# Design review: a minibinder against LexA

The target was the bacterial transcriptional repressor LexA.

Target sequence: MRTKDSELVQRIKSYIEDQCEQMGRIPPIREIAEALGVGKSSVQRYMEYMTEQGIIARGEYGYESIEQSRTEKTVSVAKLGYVPCGPLAEEYECIDGYVRLPASFVGNAKKCFLLTASGNSMIDVGINDGDLVLVRQQETADYNDIVVALVENEVTLKRYRPDNEKGIIVLHPENKRMKDIVVNSCRIQGVAIKVIKDLEN

Starting binder sequence: GLEKLVKEAEYNLKALKIQAERNPDDKKIKKMYEKQKENAKELKKAAKKGDKKKVKKLLRNIILALLITAIR

The predicted pose of the binder on its target:
């Protein structure tokens, strides 16, 4: 058939847009074919047609809609939280959806997540209770990074100040009313890189 | 190896258990601990099979569940 089915064109376009927007990645042809219940060769032919018609464009990382090719790329970042799931909502999961952020905010980090700050330990640098904190998942940190660290069975958000000459690590709160935590070791879970504040009240 | 990842999972699960015990009125933490206890069992089974990808996925779930306790 020389004429392409416009409903299938729209289904393919919508799937590409949704996956790019929600997951921050461009789906491969085999994934599109599986998701839409259509043969891979048919998807290939339709995408070639759609490219010729200016409906999608072949970019450096695959196919995207023309509308998406003209906007800054975004990535989906998991937001942590308690989410009831399972039968009768008796189970909980820890990912409370995804937030789309400009790729420039996340940089080259491949694994980031958002968590909601709790407590007062970092108020002097503007991290307040309820703020969203973008964390880059990693096991190491540089001096004076704000780290998410596991120490003595607690997770803490503090400045990371190792002192190699003394063989200690100082975990420094940015709060004048709080004392340093001095330990011989800690387990770094990530580095806080951005804070997103809601200024509307 | 996989032994290190299993020990890391056990360490994080212990910390989550302690956080649940410190917050007995918080049903969400307790239910999360029970979920992650199940994930830790599956992690150990995957480690015996040498399935490193599944071990890493389950470990990440346990770690994220613990991190949420810091943001309450």
């Amino acid at each position: 058939m020389r004429t392409k089915d416009s409903e299938l064109v729209q289904r393919i376009k919508s799937y590409i847009e949704d996956q790019c927007e929600q997951m921050g990645r461009i789906p491969p042809i085999r994934e599109i074919a599986e998701a839409l219940g259509v043969g891979k060769s048919s998807v290939q032919r339709y995408m070639e047609y759609m490219t010729e018609q200016g409906i999608i464009a072949r970019g450096e990382y695959g196919y995207e809609s023309i509308e998406q090719s003209r906007t800054e790329k975004t990535v989906s970042v998991a937001k942590l939280g308690y989410v009831p799931c399972g039968p009768l909502a008796e189970e909980y999961e820890c990912i409370d959806g995804y937030v789309r952020l400009p790729a420039s905010f996340v940089g080259n980090a491949k694994k980031c997540f958002l968590l909601t700050a709790s407590g007062n330990s970092m108020i002097d640098v503007g991290i307040n209770d309820g703020d969203l904190v973008l964390v880059r998942q990693q096991e190491t940190a540089d001096y004076n990074d704000i780290v998410v660290a596991l120490v003595e069975n607690e997770v803490t958000l503090k400045r990371y100040r190792p002192d190699n000459e003394k063989g200690i690590i100082v975990l420094h709160p940015e709060n004048k009313r709080m004392k340093d935590i001095v330990v011989n070791s800690c387990r770094i879970q990530g580095v806080a890189i951005k804070v997103i504040k809601d200024l509307e009240n | 190896g996989l032994e290190k990842l299993v020990k890391e999972a056990e360490y994080n699960l212990k910390a989550l258990k302690i956080q649940a015990e410190r917050n007995p009125d918080d049903k969400k933490i307790k239910k999360m601990y029970e979920k992650q206890k199940e994930n830790a069992k599956e992690l150990k089974k995957a480690a015996k099979k040498g399935d490193k990808k599944k071990v890493k996925k389950l470990l990440r779930n346990i770690i994220l569940a613990l991190l949420i306790t810091a943001i309450r």

All structures and outcomes here were computed, so each verdict reflects a predicted interface and not a measured affinity.

## 1. Ile18 to Gln, Ile63 to Thr

Changing binder Ile18 to Gln and Ile63 to Thr made binding far less likely, by the model. Ile18, on helix 1, had rested against target Asn153, while Ile63, on helix 3, had only grazed target Gln189. The variant could not be placed reliably on LexA. Both changes made hydrophobic positions polar, but these modest contacts did not explain so large a loss.

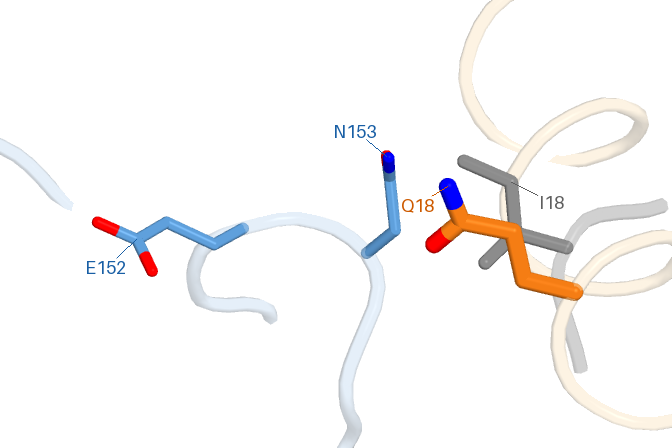
Ile18 to Gln near target Glu152 and Asn153, with the old side chain gray, the new one orange and target residues blue. Only one of the repeated predictions is pictured each time, with dashes for its possible hydrogen bonds; the text follows the consensus of the predictions, so the two can differ.

## 2. Lys28 to Arg, Thr69 to Val

With Lys28 changed to Arg and Thr69 to Val, the variant far outperformed the starting design in silico. On helix 2, Arg28 lay against target Tyr82 and Tyr92, as lysine had. On helix 3, Val69 settled against Tyr82, which threonine had only brushed. Swapping a hydroxyl for a methyl plausibly suited that ring, as might arginine's flat guanidinium group, but neither change was tested alone.

Elsewhere, binder Lys31 gained a hydrogen bond to the backbone of target Ala89, and binder Leu67 and Ala70 reached target Leu80 and Glu154 respectively, while binder Leu66 left target Val155. Both changes were carried forward.

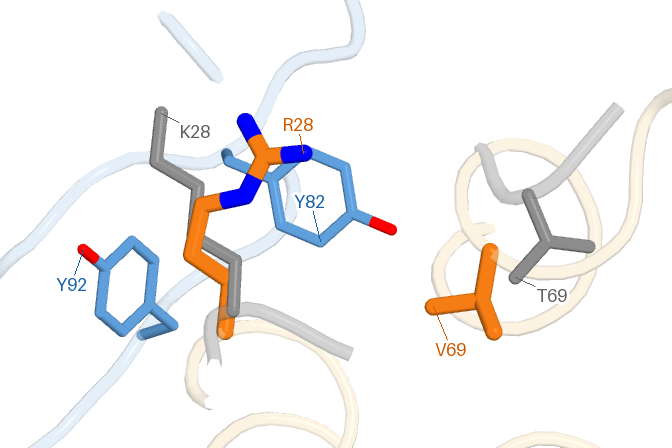
Lys28 to Arg and Thr69 to Val beside target Tyr82 and Tyr92.

## 3. Lys31 to Glu, Lys35 to Ala

Changing Lys31 to Glu and Lys35 to Ala sent computed binding sharply down from the best design so far. On helix 2, Lys31 had contacted target Ala89, Glu90 and Tyr92, and Lys35 had formed salt bridges with target Glu91 and Glu93. No dependable complex emerged, probably because the variant removed positive charge and added negative charge opposite an acidic stretch.

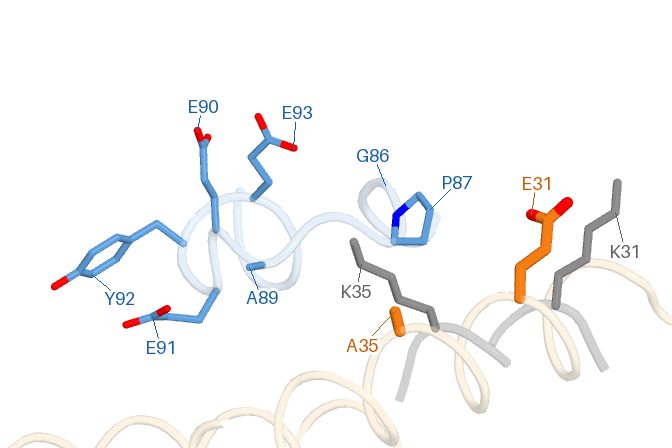
Lys31 to Glu and Lys35 to Ala, with target residues including Ala89 through Glu93.

## 4. Arg28 to Trp, Val69 to Met

When Arg28 went to Trp and Val69 to Met, the modelled interaction became much weaker. Both original residues had leaned on target Tyr82, and Arg28 also on target Tyr92. The variant's position was uncertain, so crowding of Tyr82 by the bulkier replacements remained only a possible explanation.

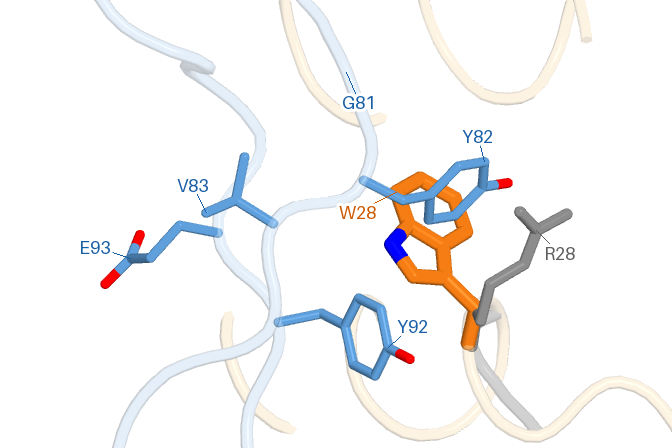
Arg28 to Trp, laid onto the earlier design's pose, near target Tyr82 and Tyr92.

## 5. Asn12 to Gln, Leu64 to Phe

Changing Asn12 to Gln and Leu64 to Phe raised computed binding. On helix 1, Asn12 had scarcely reached target Leu150 and Gln189, whereas the longer glutamine hydrogen-bonded to Gln189. On helix 3, Phe64 kept leucine's contacts with target Leu80, Ile95 and Phe113 and added Cys94, suggesting a fuller fit to this hydrophobic patch. Binder Lys31 lost its hydrogen bond to target Ala89. This variant became the best design so far.

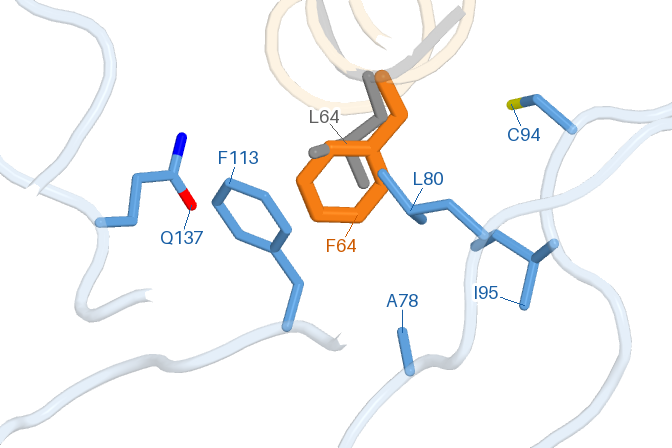
Leu64 to Phe among target Leu80, Cys94, Ile95 and Phe113.

## 6. Lys35 to Arg, Ala70 to Ser

The variant changing Lys35 to Arg and Ala70 to Ser underperformed the best design so far in silico. Arg35 kept the salt bridges to target Glu91 and Glu93 and added a hydrogen bond to the Tyr92 backbone. At the end of helix 3, Ser70 hydrogen-bonded to the backbone of target Val155 but lacked alanine's packing against Glu154 and Val155.

The binder's tail gained contacts with target Thr156 and Leu157, while binder Arg22 lost its salt bridge to Glu154. The losses around Glu154 may have outweighed the gains.

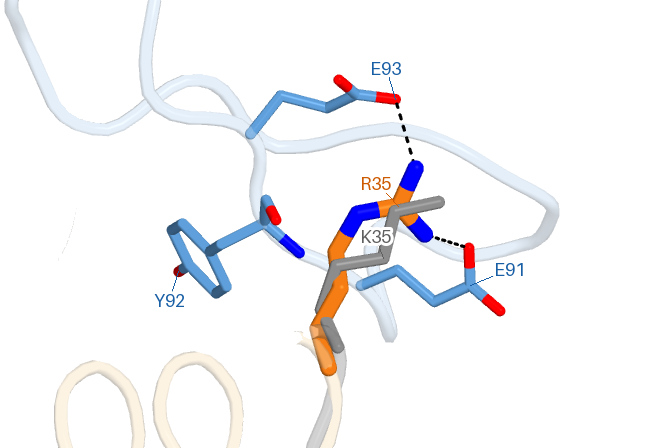
Lys35 to Arg beside target Glu91, Tyr92 and Glu93.

## 7. Glu8 to Asn, Lys35 to Arg

Pairing Glu8 to Asn with Lys35 to Arg left the design far less likely to bind, by the model. Glu8, on helix 1, had formed a salt bridge with target Arg187, which neutral asparagine could not replace. No trustworthy arrangement was predicted. Since Arg35 had kept its salt bridges in variant 6, suspicion fell on position 8, though that change was not isolated.

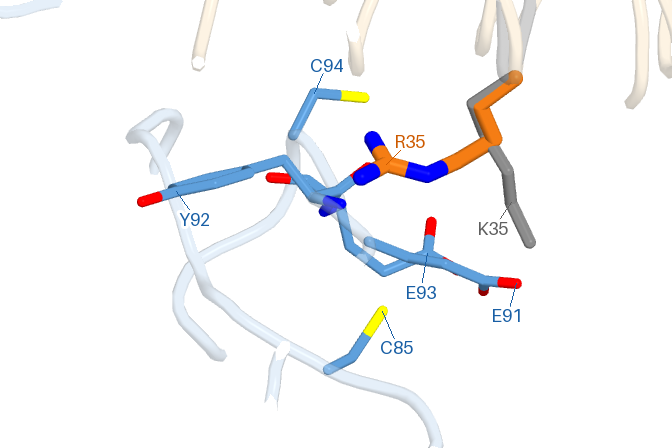
Lys35 to Arg, laid onto the earlier design's pose, near target Glu91, Tyr92 and Glu93.

## 8. Met32 to Ile, Lys57 to Arg

Changing Met32 to Ile and Lys57 to Arg weakened the modelled interaction. From helix 2, Met32 had spanned target Tyr82, Tyr92, Glu93 and Cys94, but the shorter, branched isoleucine held only Tyr82. Arg57, on helix 3, reached Tyr92, whereas lysine had made no lasting contact. Binder Arg28, Lys31 and Lys35 lost their respective links to target Tyr92, Glu90 and Glu91, suggesting that helix 2 sat less snugly.

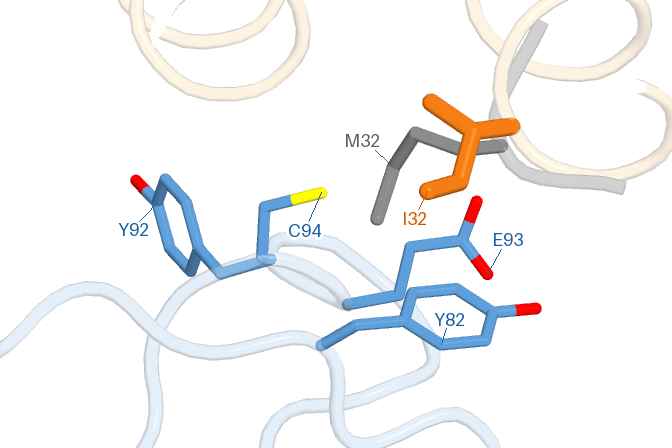
Met32 to Ile with target Tyr82, Tyr92, Glu93 and Cys94.

## 9. Glu8 to Phe, Val69 to Asp

After Glu8 was changed to Phe and Val69 to Asp, computed binding fell steeply. The model found no convincing placement. Phenylalanine could not supply the salt bridge to target Arg187, and aspartate brought a charge where valine had met target Tyr82. Either could have caused the fall.

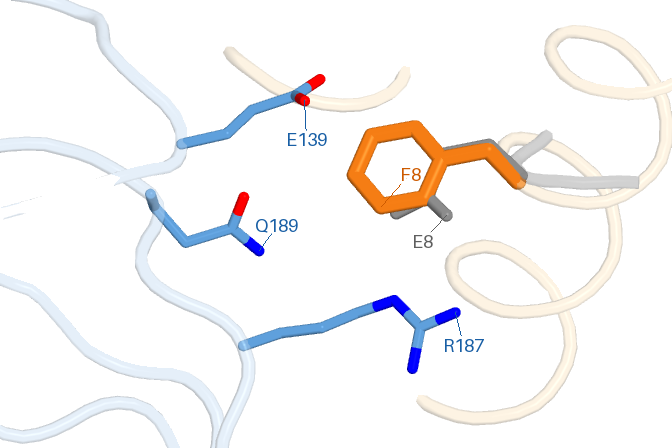
Glu8 to Phe, laid onto the earlier design's pose, near target Glu139, Arg187 and Gln189.

## 10. Arg28 to His, Ile71 to Leu

Changing Arg28 to His and Ile71 to Leu made binding less likely, by the model. His28 kept target Tyr82 but lost Tyr92, and binder Lys35 lost its salt bridge to target Glu93. In the tail loop, Leu71 retained isoleucine's contacts with target Leu115, Ala117, Ser118 and Val155 and added Thr156. The losses thus clustered on helix 2, perhaps reflecting histidine's shorter reach.

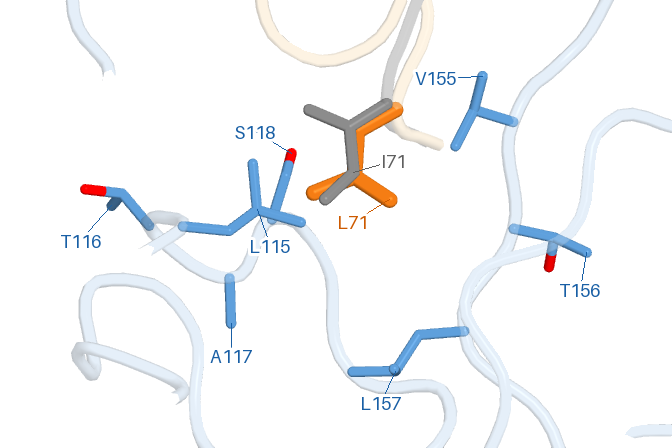
Ile71 to Leu near target Leu115, Ala117, Ser118, Val155 and Thr156.

## 11. Arg28 to Val, Lys35 to Pro

With Arg28 changed to Val and Lys35 to Pro, the design greatly underperformed in silico. Val28 touched target Tyr82 but not Tyr92, and Pro35 met target Pro84 in place of the glutamate salt bridges. The binder shifted, its Gln19 trading a hydrogen bond to the backbone of target Asn153 for one to Val155. Besides removing a charge, proline may have distorted helix 2.

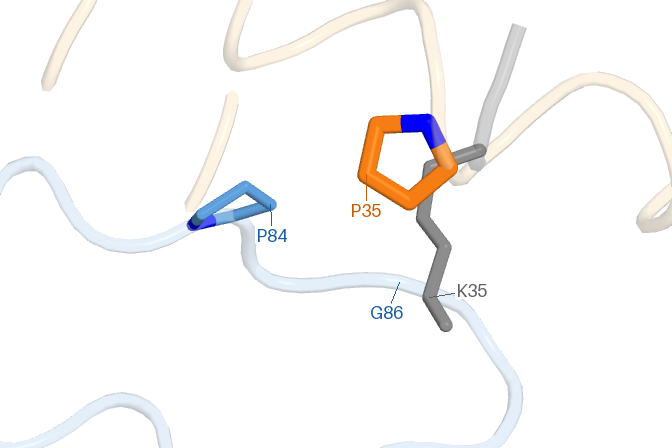
Lys35 to Pro near target Pro84 and Gly86, with the old binder laid onto the new pose.

## 12. Gln19 to Tyr, Ala70 to Trp

Changing Gln19 to Tyr and Ala70 to Trp weakened the modelled interaction severely. Gln19, on helix 1, had hydrogen-bonded to the backbone of target Asn153, and Ala70 had sat close enough to target Val155 for their backbones to hydrogen-bond. Large rings may not have fitted along this edge, although the predicted complex was too uncertain to show it.

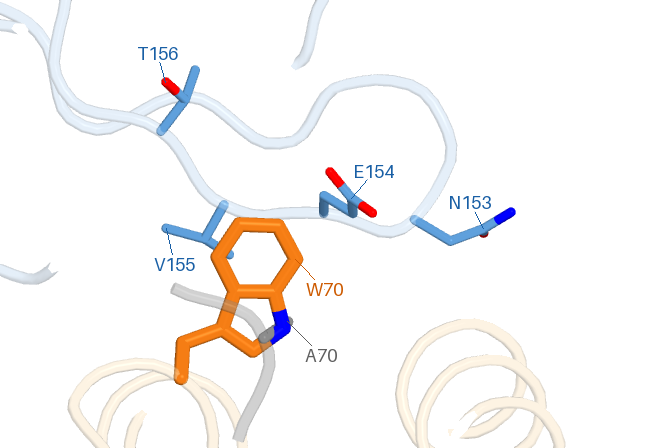
Ala70 to Trp, laid onto the earlier design's pose, beside target Asn153 through Thr156.

## 13. Arg28 to Leu, Ile63 to Glu

Arg28 to Leu together with Ile63 to Glu brought a large drop in computed binding. Leu28 kept only target Tyr82, while Glu63 hydrogen-bonded to target Gln137, which isoleucine had merely skimmed. The binder moved, and its Lys31 parted from target Glu90 and Tyr92. As in variant 1, a polar residue at position 63 accompanied a large loss, possibly by disturbing the binder's own packing.

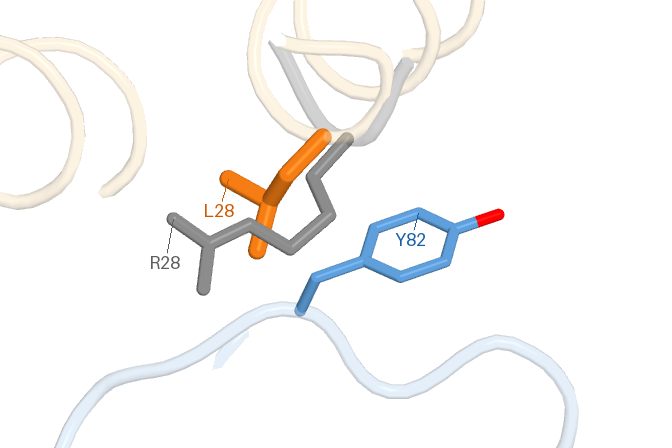
Arg28 to Leu beside target Tyr82, with the old binder laid onto the new pose.

## 14. Lys31 to Asp, Lys35 to Thr

When Lys31 went to Asp and Lys35 to Thr, the modelled interaction got weaker. Asp31 stayed against target Tyr92 but lost lysine's packing and backbone hydrogen bond with target Glu90. Thr35 hardly reached target Glu91 and Tyr92, and the salt bridges disappeared. Like variant 3, this suggested that the acidic stretch preferred long, positive side chains.

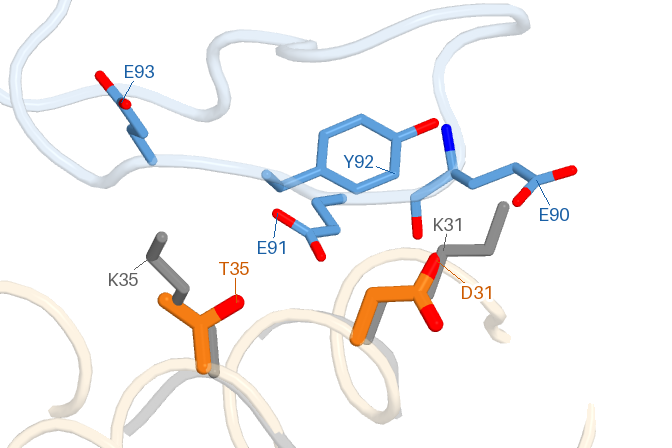
Lys31 to Asp and Lys35 to Thr with target Glu90 through Glu93.

## 15. Gln12 to Ile, Phe64 to Leu

Changing Gln12 to Ile and Phe64 back to Leu lowered computed binding. Ile12 lost the hydrogen bond to target Gln189 and only brushed Leu150. Leu64 kept target Leu80, Ile95 and Phe113 but gave up Cys94, and binder Glu38 came near the like-charged target Glu91. This mirrored variant 5, again without separating the two positions.

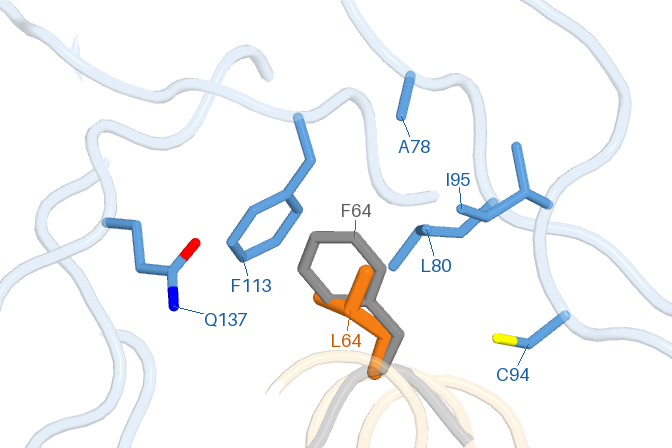
Phe64 to Leu among target Leu80, Cys94, Ile95 and Phe113.

## 16. Leu66 to Lys, Ile68 to Leu

The variant changing Leu66 to Lys and Ile68 to Leu was much less likely to bind, by the model. On helix 3, Leu66 had covered target Leu150, and Ile68 had nestled against target Leu80, Gly81, Tyr82 and Cys94. No reliable binding mode remained. A charge beside Leu150 was a plausible cause, as was the altered branching at position 68.

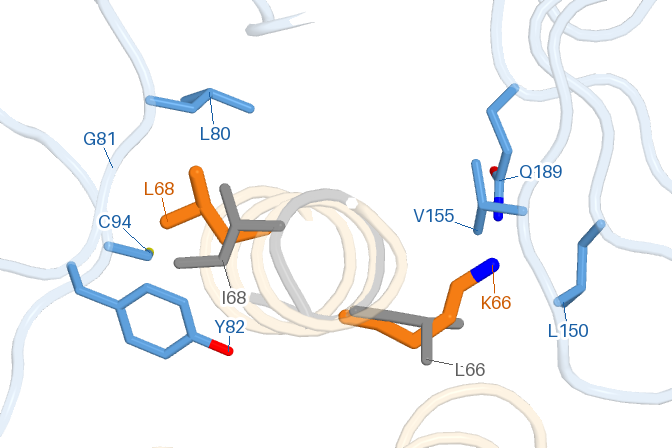
Ile68 to Leu and Leu66 to Lys, laid onto the earlier design's pose, near target Leu80, Tyr82, Cys94 and Leu150.

## 17. Arg28 to Ser, Ala65 to Gly

Changing Arg28 to Ser and Ala65 to Gly gave a variant that underperformed by a wide margin in silico. Its placement was unresolved. Serine was probably too short to span target Tyr82 and Tyr92, while glycine removed the methyl group of a residue that had touched target Cys94 and may have loosened helix 3.

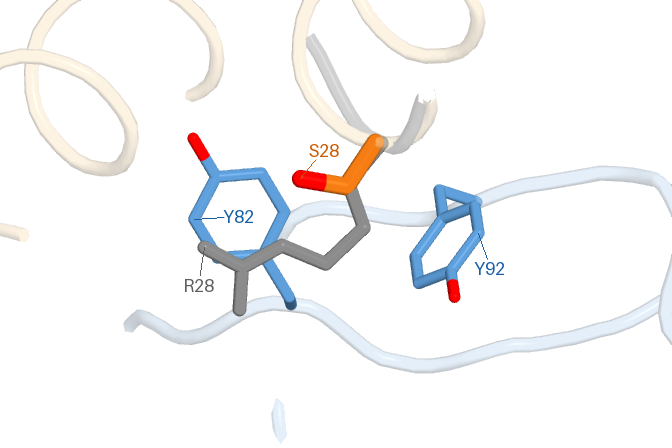
Arg28 to Ser, laid onto the earlier design's pose, beside target Tyr82 and Tyr92.

## The resulting design and what LexA wants

Variant 5 was the best overall, with a confidently predicted interface and much stronger computed binding than the start. It carried Asn12 to Gln, Lys28 to Arg, Leu64 to Phe and Thr69 to Val.

Final binder sequence: GLEKLVKEAEYQLKALKIQAERNPDDKRIKKMYEKQKENAKELKKAAKKGDKKKVKKLLRNIIFALLIVAIR

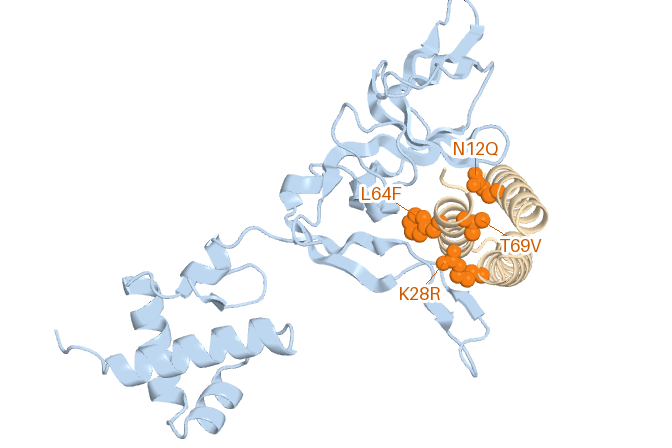
The final complex, with LexA pale blue, the binder pale orange and side chains that differ from the start as orange spheres.

Because changes came in pairs, preferences at single positions remained inferences. The predictions favored a hydrophobic helix 3: Phe64, Leu67 and Ile68 over the patch around target Leu80, Leu66 on target Leu150, and a compact Val69 against target Tyr82. A small Ala70 suited backbone pairing with target Val155, and binder Ile71 extended the interface to target Leu115.

On helix 2, they favored long side chains, with Arg28 and Met32 spanning target Tyr82 and Tyr92, and positive Lys31 and Lys35 facing target Glu90, Glu91 and Glu93. On helix 1, they favored polar partners, matching Glu8, Gln12, Gln19 and Arg22 to target Arg187, Gln189, the Asn153 backbone and Glu154 respectively.

The predictions argued against variants that removed the charge at binder positions 8, 31 or 35, shortened residues 28 or 32, or put polar groups at 18, 63, 66 or 69. They also disfavored those with bulky rings at 19, 28 or 70, or with proline or glycine inside the contacting helices.